The target was the flagellar protein FliT from Moritella: MIDLKAALMVDITALSEQAQVALLTEDFDNCDILLQQRQEFIEQLVNLTSPLAADTVAYLTQIITDDTGEINKLTTAKSALESQQMTTKRHAKSIDRYLAIKQF

The starting antibody Fv, numbered sequentially along each chain, was: VH: QVQLVQSGAEVKKPGASVKVSCKASGYTFTTYYIHWVRQAPGQGLEWMGYIRPLIGEAKYHQNFKDRVTMTRDTSISTAYMELSRLRSDDTAVYYCARADKLLGLLTGFGYWGQGTTVTVSS VL: DIVMSQSPSSLSASVGDRVTITCKSSQSLYYSDIKKNVLAWYQQKPGKSPKLLIYWASTRASGVPDRFSGSGSGTDFTLTISSLQPEDFATYYCQQAYDDYTFGQGTKLEIK

A model of the two together, with the target as the first chain:
């Protein structure tokens, strides 16, 4: 007997994993396509039964938690790169200013 | 427009293998299961199994479980069915098929390939 | 395996006739999660791929004429052609989509 709920959950999990791989390899266009497809499957899962069973709510909550964790990692990495870039720019400006003074 | 285009006719000897391809277009290949169905001359339709293109998992009818392998290549939107240890009663037209609802489960097949004739003779 | 038995195996009819074909499954085809009987009907002409007529027992597929209708539930299903046209002479198959997607043996509809 085919369990449509289970089949959707397996595919949603697979799309989440593939999107994470695409993200790690900086394939952002593919990551976006995979997440859009995952959203379509999530909508089918949510519409399958009413009201949602507790196991379905727990499963979706885990998806949200995992996504939030990945967003936090990326936000932290972006902030670190921005700070590193600003420090490099300030250091370069200080060197340029010192050299200009020495030559005058 | 959804299309399923299959590879050409094959003539094989008993004991050989055949691999039929089914190239999908007009939709996101990984969304829907691809089913395989065969029809011997003058006979009815026989479901062989399906492939889940997203993860590559297949389910086979018990009659074919030991001899069939269903695979896919998502980079070219193509499903494959390989049948080994061919016998003369494997002579049939082989179809790939897809439904348009519920991932391709629990409903009928609205889209069919054109069929691939496989002839097994000594 | 769910066994699908069609009746009759063949029949002869004239243009304009009302035709019924029956299909019986060895177990119920009602799938409670979607509240549907997962039974399909196909038409096939010689040398052609099957054409889906009806799915979920009574839902007409897109582009299928109104003269084709499906009914039934549980284990007993019927395809009806209300006024037979020349293009309707073909072989008809039922299929369960509950598990293993097995087909009935077919019903050949011939011109009288």
């Amino acid at each position: 007997m085919i369990d449509l709920k289970a089949a959707l959950m397996v595919d949603i999990t697979a799309l989440s994993e593939q999107a994470q791989v695409a993200l790690l390899t900086e394939d952002f266009d593919n990551c976006d396509i995979l997440l859009q497809q995952r959203q379509e499957f999530i909508e089918q899962l949510v519409n399958l039964t009413s009201p949602l069973a507790a196991d379905t709510v727990a499963y979706l909550t885990q998806i949200i938690t995992d996504d939030t964790g990945e967003i936090n990692k990326l936000t932290t990495a972006k902030s670190a790169l921005e700070s590193q870039q600003m420090t490099t720019k300030r250091h370069a400006k200080s060197i340029d200013r010192y050299l200009a003074i020495k030559q005058f | 427009q959804v299309q399923l285009v299959q590879s050409g006719a094959e003539v094989k000897k008993p004991g050989a293998s055949v691999k039929v391809s089914c190239k999908a277009s007009g939709y996101t290949f990984t969304t829907y299961y691809i089913h395989w169905v065969r029809q011997a001359p003058g006979q009815g339709l026989e479901w062989m199994g399906y492939i889940r293109p997203l993860i590559g998992e297949a389910k086979y009818h018990q009659n074919f479980k030991d001899r069939v392998t269903m695979t896919r290549d998502t980079s070219i939107s193509t499903a494959y069915m390989e049948l080994s240890r061919l016998r003369s009663d494997d002579t049939a037209v082989y179809y790939c098929a897809r439904a348009d609802k519920l991932l391709g489960l629990l409903t009928g097949f609205g889209y069919w390939g054109q069929g691939t004739t496989v002839t097994v003779s000594s | 395996d769910i066994v699908m038995s069609q009746s009759p195996s063949s029949l002869s009819a004239s243009v304009g006739d009302r035709v019924t074909i029956t299909c019986k499954s060895s177990q119920s085809l009602y799938y409670s999660d979607i509240k549907k009987n997962v039974l399909a009907w196909y038409q096939q002409k010689p040398g052609k791929s099957p054409k889906l007529l009806i799915y979920w027992a009574s839902t007409r597929a897109s582009g299928v004429p109104d003269r084709f209708s499906g009914s039934g539930s549980g284990t007993d299903f019927t395809l009806t052609i209300s006024s037979l046209q020349p293009e309707d002479f073909a072989t008809y198959y039922c299929q369960q989509a509950y598990d293993d997607y097995t087909f009935g043996q077919g019903t050949k509809l011939e011109i009288k």

All structures and effects on binding are a prediction model's estimates, not measurements.

Heavy-chain R52E with light-chain Y98L came out behind the starting design in the prediction. The mutations reversed a charge in CDR-H2 and removed an aromatic ring from CDR-L3. Neither design could be placed reliably on the target, so no contacts explained the difference, and the start remained the current lead.

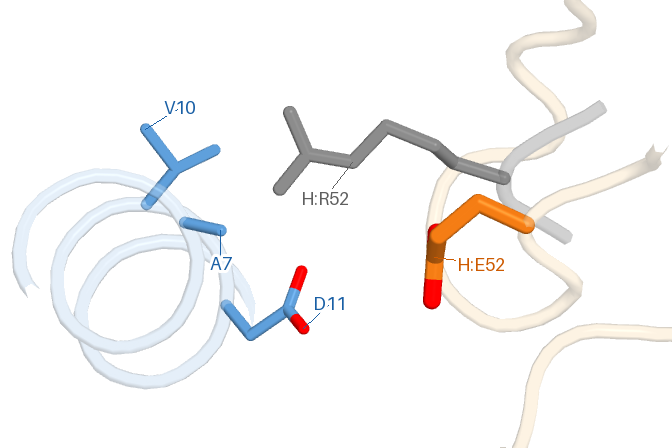
Heavy-chain R52E is shown with target A7, V10 and D11, with the old side chain gray, the new one orange and target residues blue. The close-ups each come from a single predicted structure, whose polar contacts are dashed; the text goes by what most predictions agree on, which may be fewer bonds.

Heavy-chain T30H with light-chain D33W was computed to be unfavorable. Both put larger rings in place of small polar side chains, in CDR-H1 and CDR-L1 respectively. The binding position stayed uncertain, leaving the cause unknown.

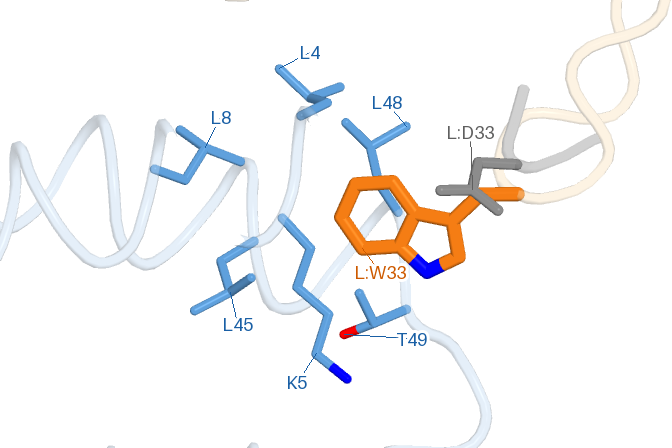
Light-chain D33W is shown with target L4, K5, L8, L45, L48 and T49.

Heavy-chain K101V with light-chain Y31S was expected to hurt. CDR-H3 lost a positive charge and CDR-L1 an aromatic surface, again without a dependable interface to interpret.

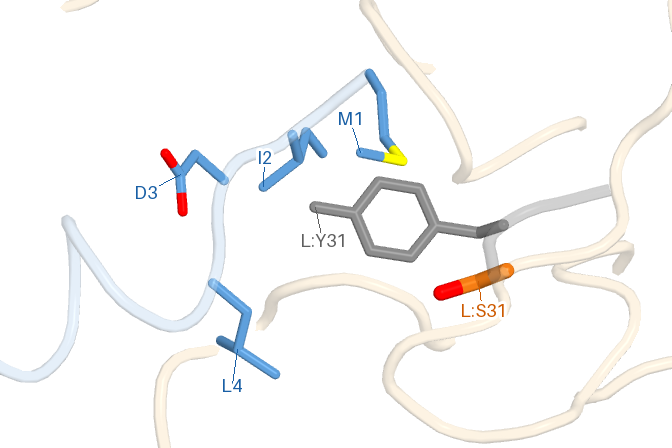
Light-chain Y31S is shown with target M1, I2, D3 and L4.

The variant carrying heavy-chain L54Q and light-chain Y98L was expected to be a weaker binder. It made a hydrophobic CDR-H2 position polar, and its placement was unresolved. Light-chain Y98L had now fallen behind twice, but never alone, so it could not be singled out.

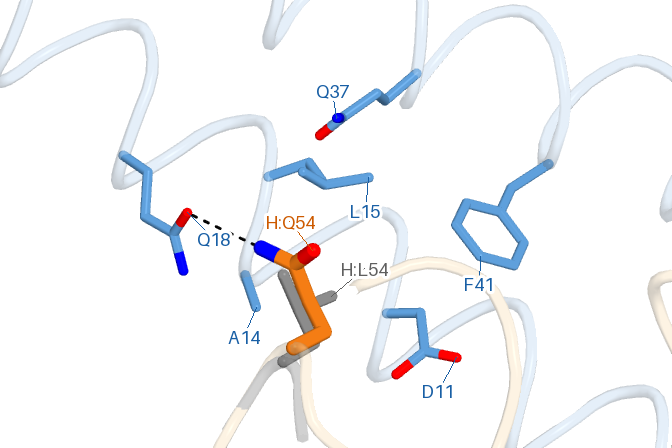
Heavy-chain L54Q is shown with target D11, A14, L15, Q18, Q37 and F41.

Heavy-chain R52M with light-chain Y31N came out behind in the prediction. Methionine kept a long side chain without the charge, while asparagine kept polarity without the ring. No trustworthy contacts emerged, and the starting design was retained.

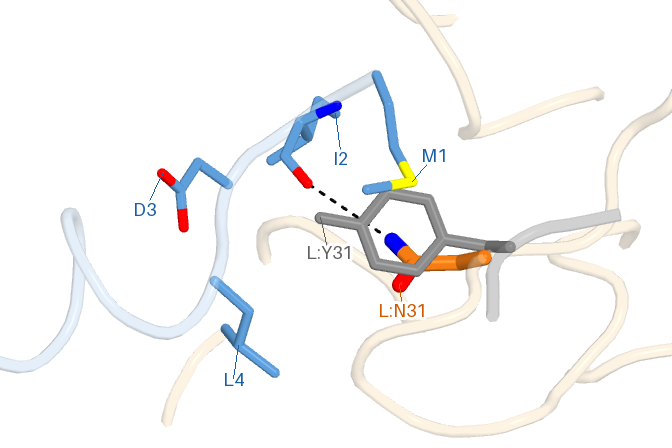
Light-chain Y31N is shown with target M1, I2, D3 and L4.

Heavy-chain G104N came out ahead in the prediction and became the current lead. The antibody now took a well-defined position, with the new CDR-H3 asparagine hydrogen bonding to target Q44. Two amides pair readily because each can donate and accept hydrogen bonds. Replacing a flexible glycine may also have steadied the loop.

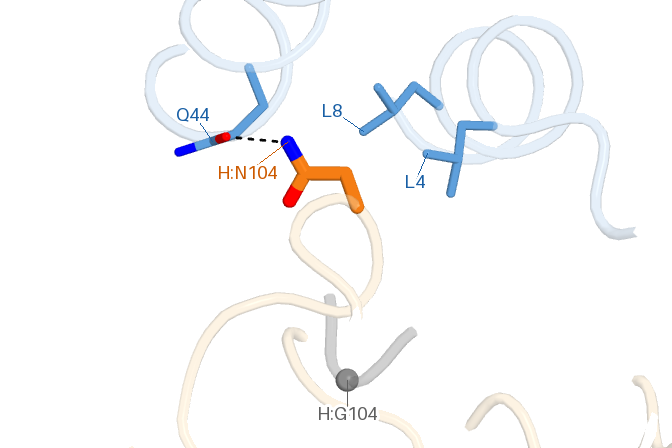
Heavy-chain G104N is shown with target L4, L8 and Q44, with the old binder laid onto the new pose.

Heavy-chain R52Y/N104L was computed to be strongly unfavorable and was dropped. In the current lead, heavy-chain R52 formed a salt bridge with target D11 and a hydrogen bond to the backbone of target A7, while heavy-chain N104 bonded to target Q44. Tyrosine could not supply the charge, nor leucine the hydrogen bond. Either loss could explain why the variant no longer had a reliable placement.

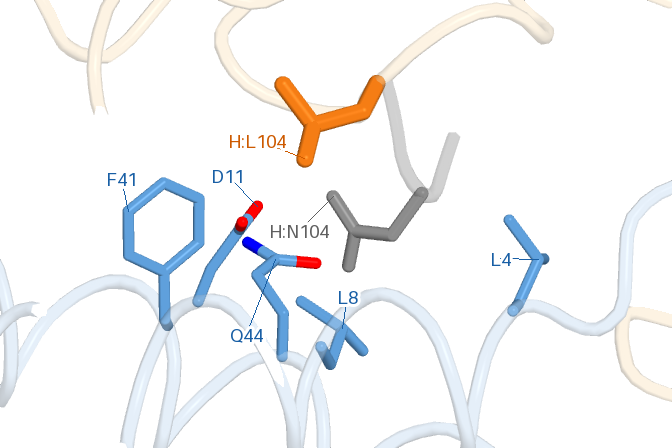
Heavy-chain N104L is shown with target L4, L8, D11, F41 and Q44, with the variant laid onto the earlier design's pose.

Heavy-chain I55V with light-chain I34S was expected to give a much weaker binder. The CDR-H2 isoleucine had only grazed target V10, D11 and A14, and the CDR-L1 isoleucine target L4 and L48, yet the binding position became uncertain. Such light contacts did not readily explain so large a setback, though a small polar serine plausibly suited the two leucines poorly. Both isoleucines stayed.

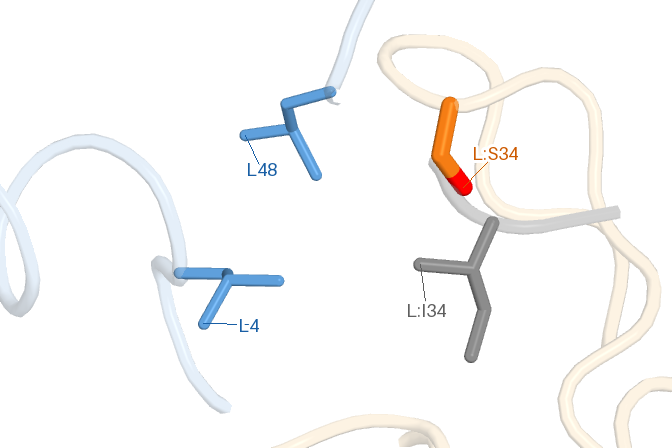
Light-chain I34S is shown with target L4 and L48.

Heavy-chain T28Q with light-chain A97M was expected to help, and both were carried forward. The CDR-H1 glutamine rested against target Q37, as the threonine had, and nearby heavy-chain T31 gained a hydrogen bond to that residue. In CDR-L3, the longer methionine just reached target I2, where alanine had made no consistent contact. The gain could have come from either site.

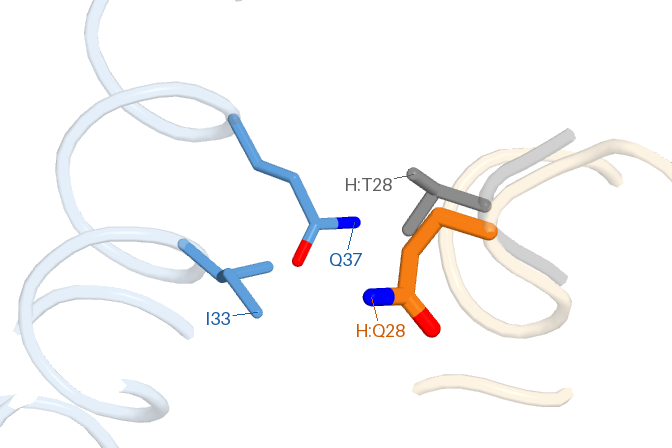
Heavy-chain T28Q is shown with target I33 and Q37.

Heavy-chain L102G with light-chain I34L was computed to be favorable and became the current lead. The CDR-H3 position gave up its packing against target F41 and only brushed target Q44. Meanwhile, the light-chain leucine settled against target L4 and L48, which isoleucine had scarcely reached. A better hydrophobic fit may have outweighed the lost contact, or glycine may have let CDR-H3 adjust.

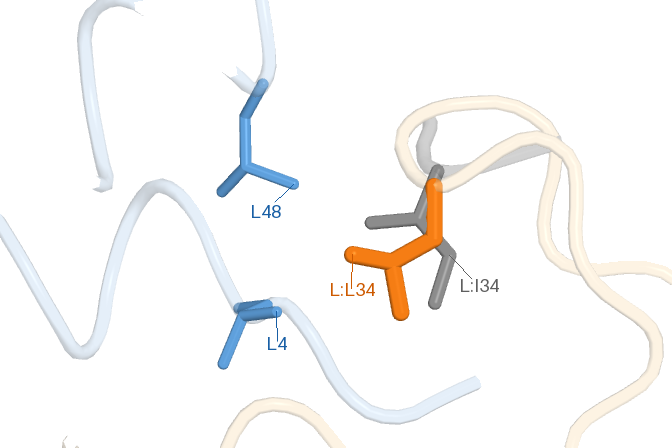
Light-chain I34L is shown with target L4 and L48.

With heavy-chain T31R and light-chain K35G, the antibody was expected to be a stronger binder, and it became the current lead. The threonine had hydrogen bonded to target Q37 and lain against target F41. Arginine packed along both and added a salt bridge to target E40, a plausible benefit of a long side chain with a positive tip. The light-chain mutation removed only a faint contact with target S50.

Other contacts shifted too, so the salt bridge could not take sole credit. Heavy-chain Q28 reached target I33, and heavy-chain Y33 gained packing and a hydrogen bond with target D11. Heavy-chain T30 lost its hydrogen bond to target Q37, while heavy-chain L54 and light-chain Y31 lost packing against target D11 and I2, respectively.

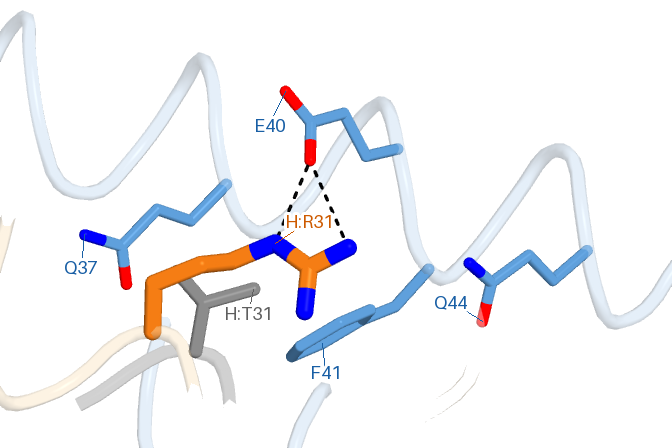
Heavy-chain T31R is shown with target Q37, E40, F41 and Q44.

Heavy-chain R52F/G102H came out far behind in the prediction, and the model could no longer place the antibody with confidence. The arginine had engaged target A7, V10 and D11, and phenylalanine could reproduce neither its hydrogen bond nor its salt bridge. The glycine backbone had by now formed a hydrogen bond to target Q44, which a bulky histidine may have disturbed. Neither mutation was kept.

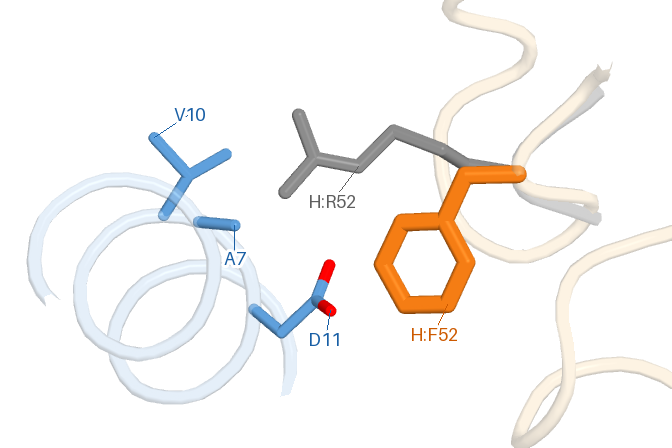
Heavy-chain R52F is shown with target A7, V10 and D11, with the variant laid onto the earlier design's pose.

Heavy-chain R31Y alone was expected to hurt. Tyrosine lay against target Q37, E40 and F41 and hydrogen bonded to target E40 and Q44. The heavy-chain T30 backbone also bonded to target Q37, and heavy-chain L54 regained contact with target D11. The salt bridge to target E40 was gone, however, suggesting that charge pairing mattered more here than the added neutral contacts. Arginine was retained.

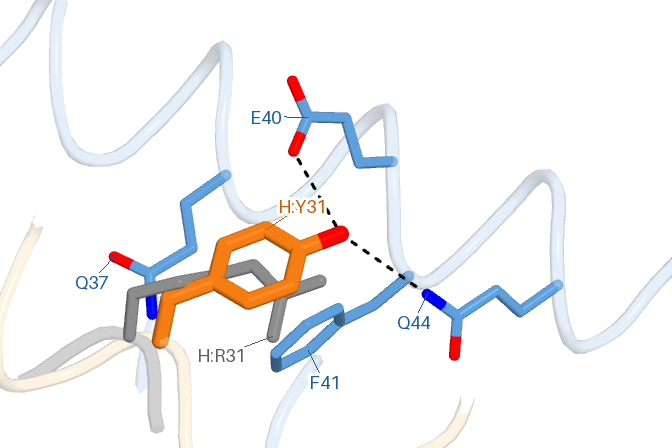
Heavy-chain R31Y is shown with target Q37, E40, F41 and Q44.

Heavy-chain R31Y/R52N was computed to be unfavorable against the current lead. Both salt bridges disappeared: tyrosine packed only against target Q37, and the short asparagine hydrogen bonded to target D11 without reaching A7 or V10. Heavy-chain Y33 lost its packing against target D11, and heavy-chain L54 traded target A14 and Q18 packing for D11. New hydrogen bonds from heavy-chain T30 to target Q37 apparently did not compensate.

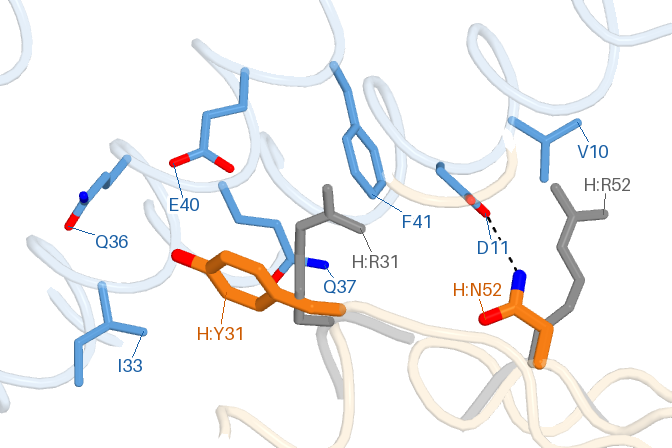
Heavy-chain R31Y/R52N is shown with target V10, D11, I33, Q36, Q37, E40 and F41.

Heavy-chain L105D with light-chain S32K was expected to give a much weaker binder. The CDR-H3 leucine had packed against target I2, whereas aspartate made no lasting contact, probably because a charge suited that hydrophobic spot poorly. The light-chain position, previously without a stable partner, gained a backbone hydrogen bond to target T49. Heavy-chain L54 and light-chain Y31 regained packing against target D11 and I2, but heavy-chain Q28 lost target I33 and heavy-chain Y33 lost its hold on target D11. The two mutations were not tested separately, and both were discarded.

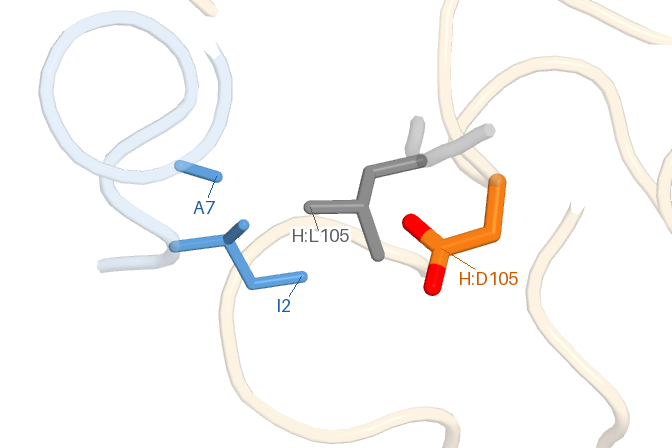
Heavy-chain L105D is shown with target I2 and A7.

The best design carried heavy-chain T28Q/T31R/L102G/G104N and light-chain I34L/K35G/A97M. It came out far ahead of the start in the prediction, with a confidently modelled interface. Its sequence was: VH: QVQLVQSGAEVKKPGASVKVSCKASGYQFTRYYIHWVRQAPGQGLEWMGYIRPLIGEAKYHQNFKDRVTMTRDTSISTAYMELSRLRSDDTAVYYCARADKGLNLLTGFGYWGQGTTVTVSS VL: DIVMSQSPSSLSASVGDRVTITCKSSQSLYYSDLGKNVLAWYQQKPGKSPKLLIYWASTRASGVPDRFSGSGSGTDFTLTISSLQPEDFATYYCQQMYDDYTFGQGTKLEIK

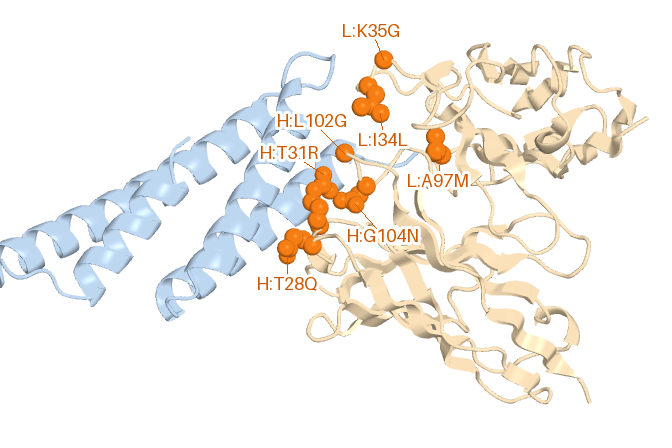
The final complex is shown with the target pale blue, the binder pale orange and side chains that differ from the start as orange spheres.

Overall, the predictions favored long, positive side chains facing the acidic residues of the target's helices: heavy-chain R31 at target E40, and heavy-chain R52, supported by Y33, at target D11. Around the target's hydrophobic M1, I2 and L4, they favored leucines and aromatic rings, supplied by heavy-chain L103, L105 and L106 and light-chain Y31, L34, Y98 and Y101. Light-chain Y31 and Y98 also hydrogen bonded to the target backbone there, while heavy-chain L54 covered target A14, L15 and Q18.

Near target Q44, the favored design had glycine at heavy-chain 102 and asparagine at 104. That asparagine alone first gave a defined binding position, although its hydrogen bond was not among the final contacts. The predictions disfavored variants that replaced either arginine, even with a ring making more contacts, or that put small polar or charged residues against the hydrophobic patch. Only heavy-chain G104N and R31Y were tested alone, so the other preferences remain inferences from paired mutations and modelled contacts.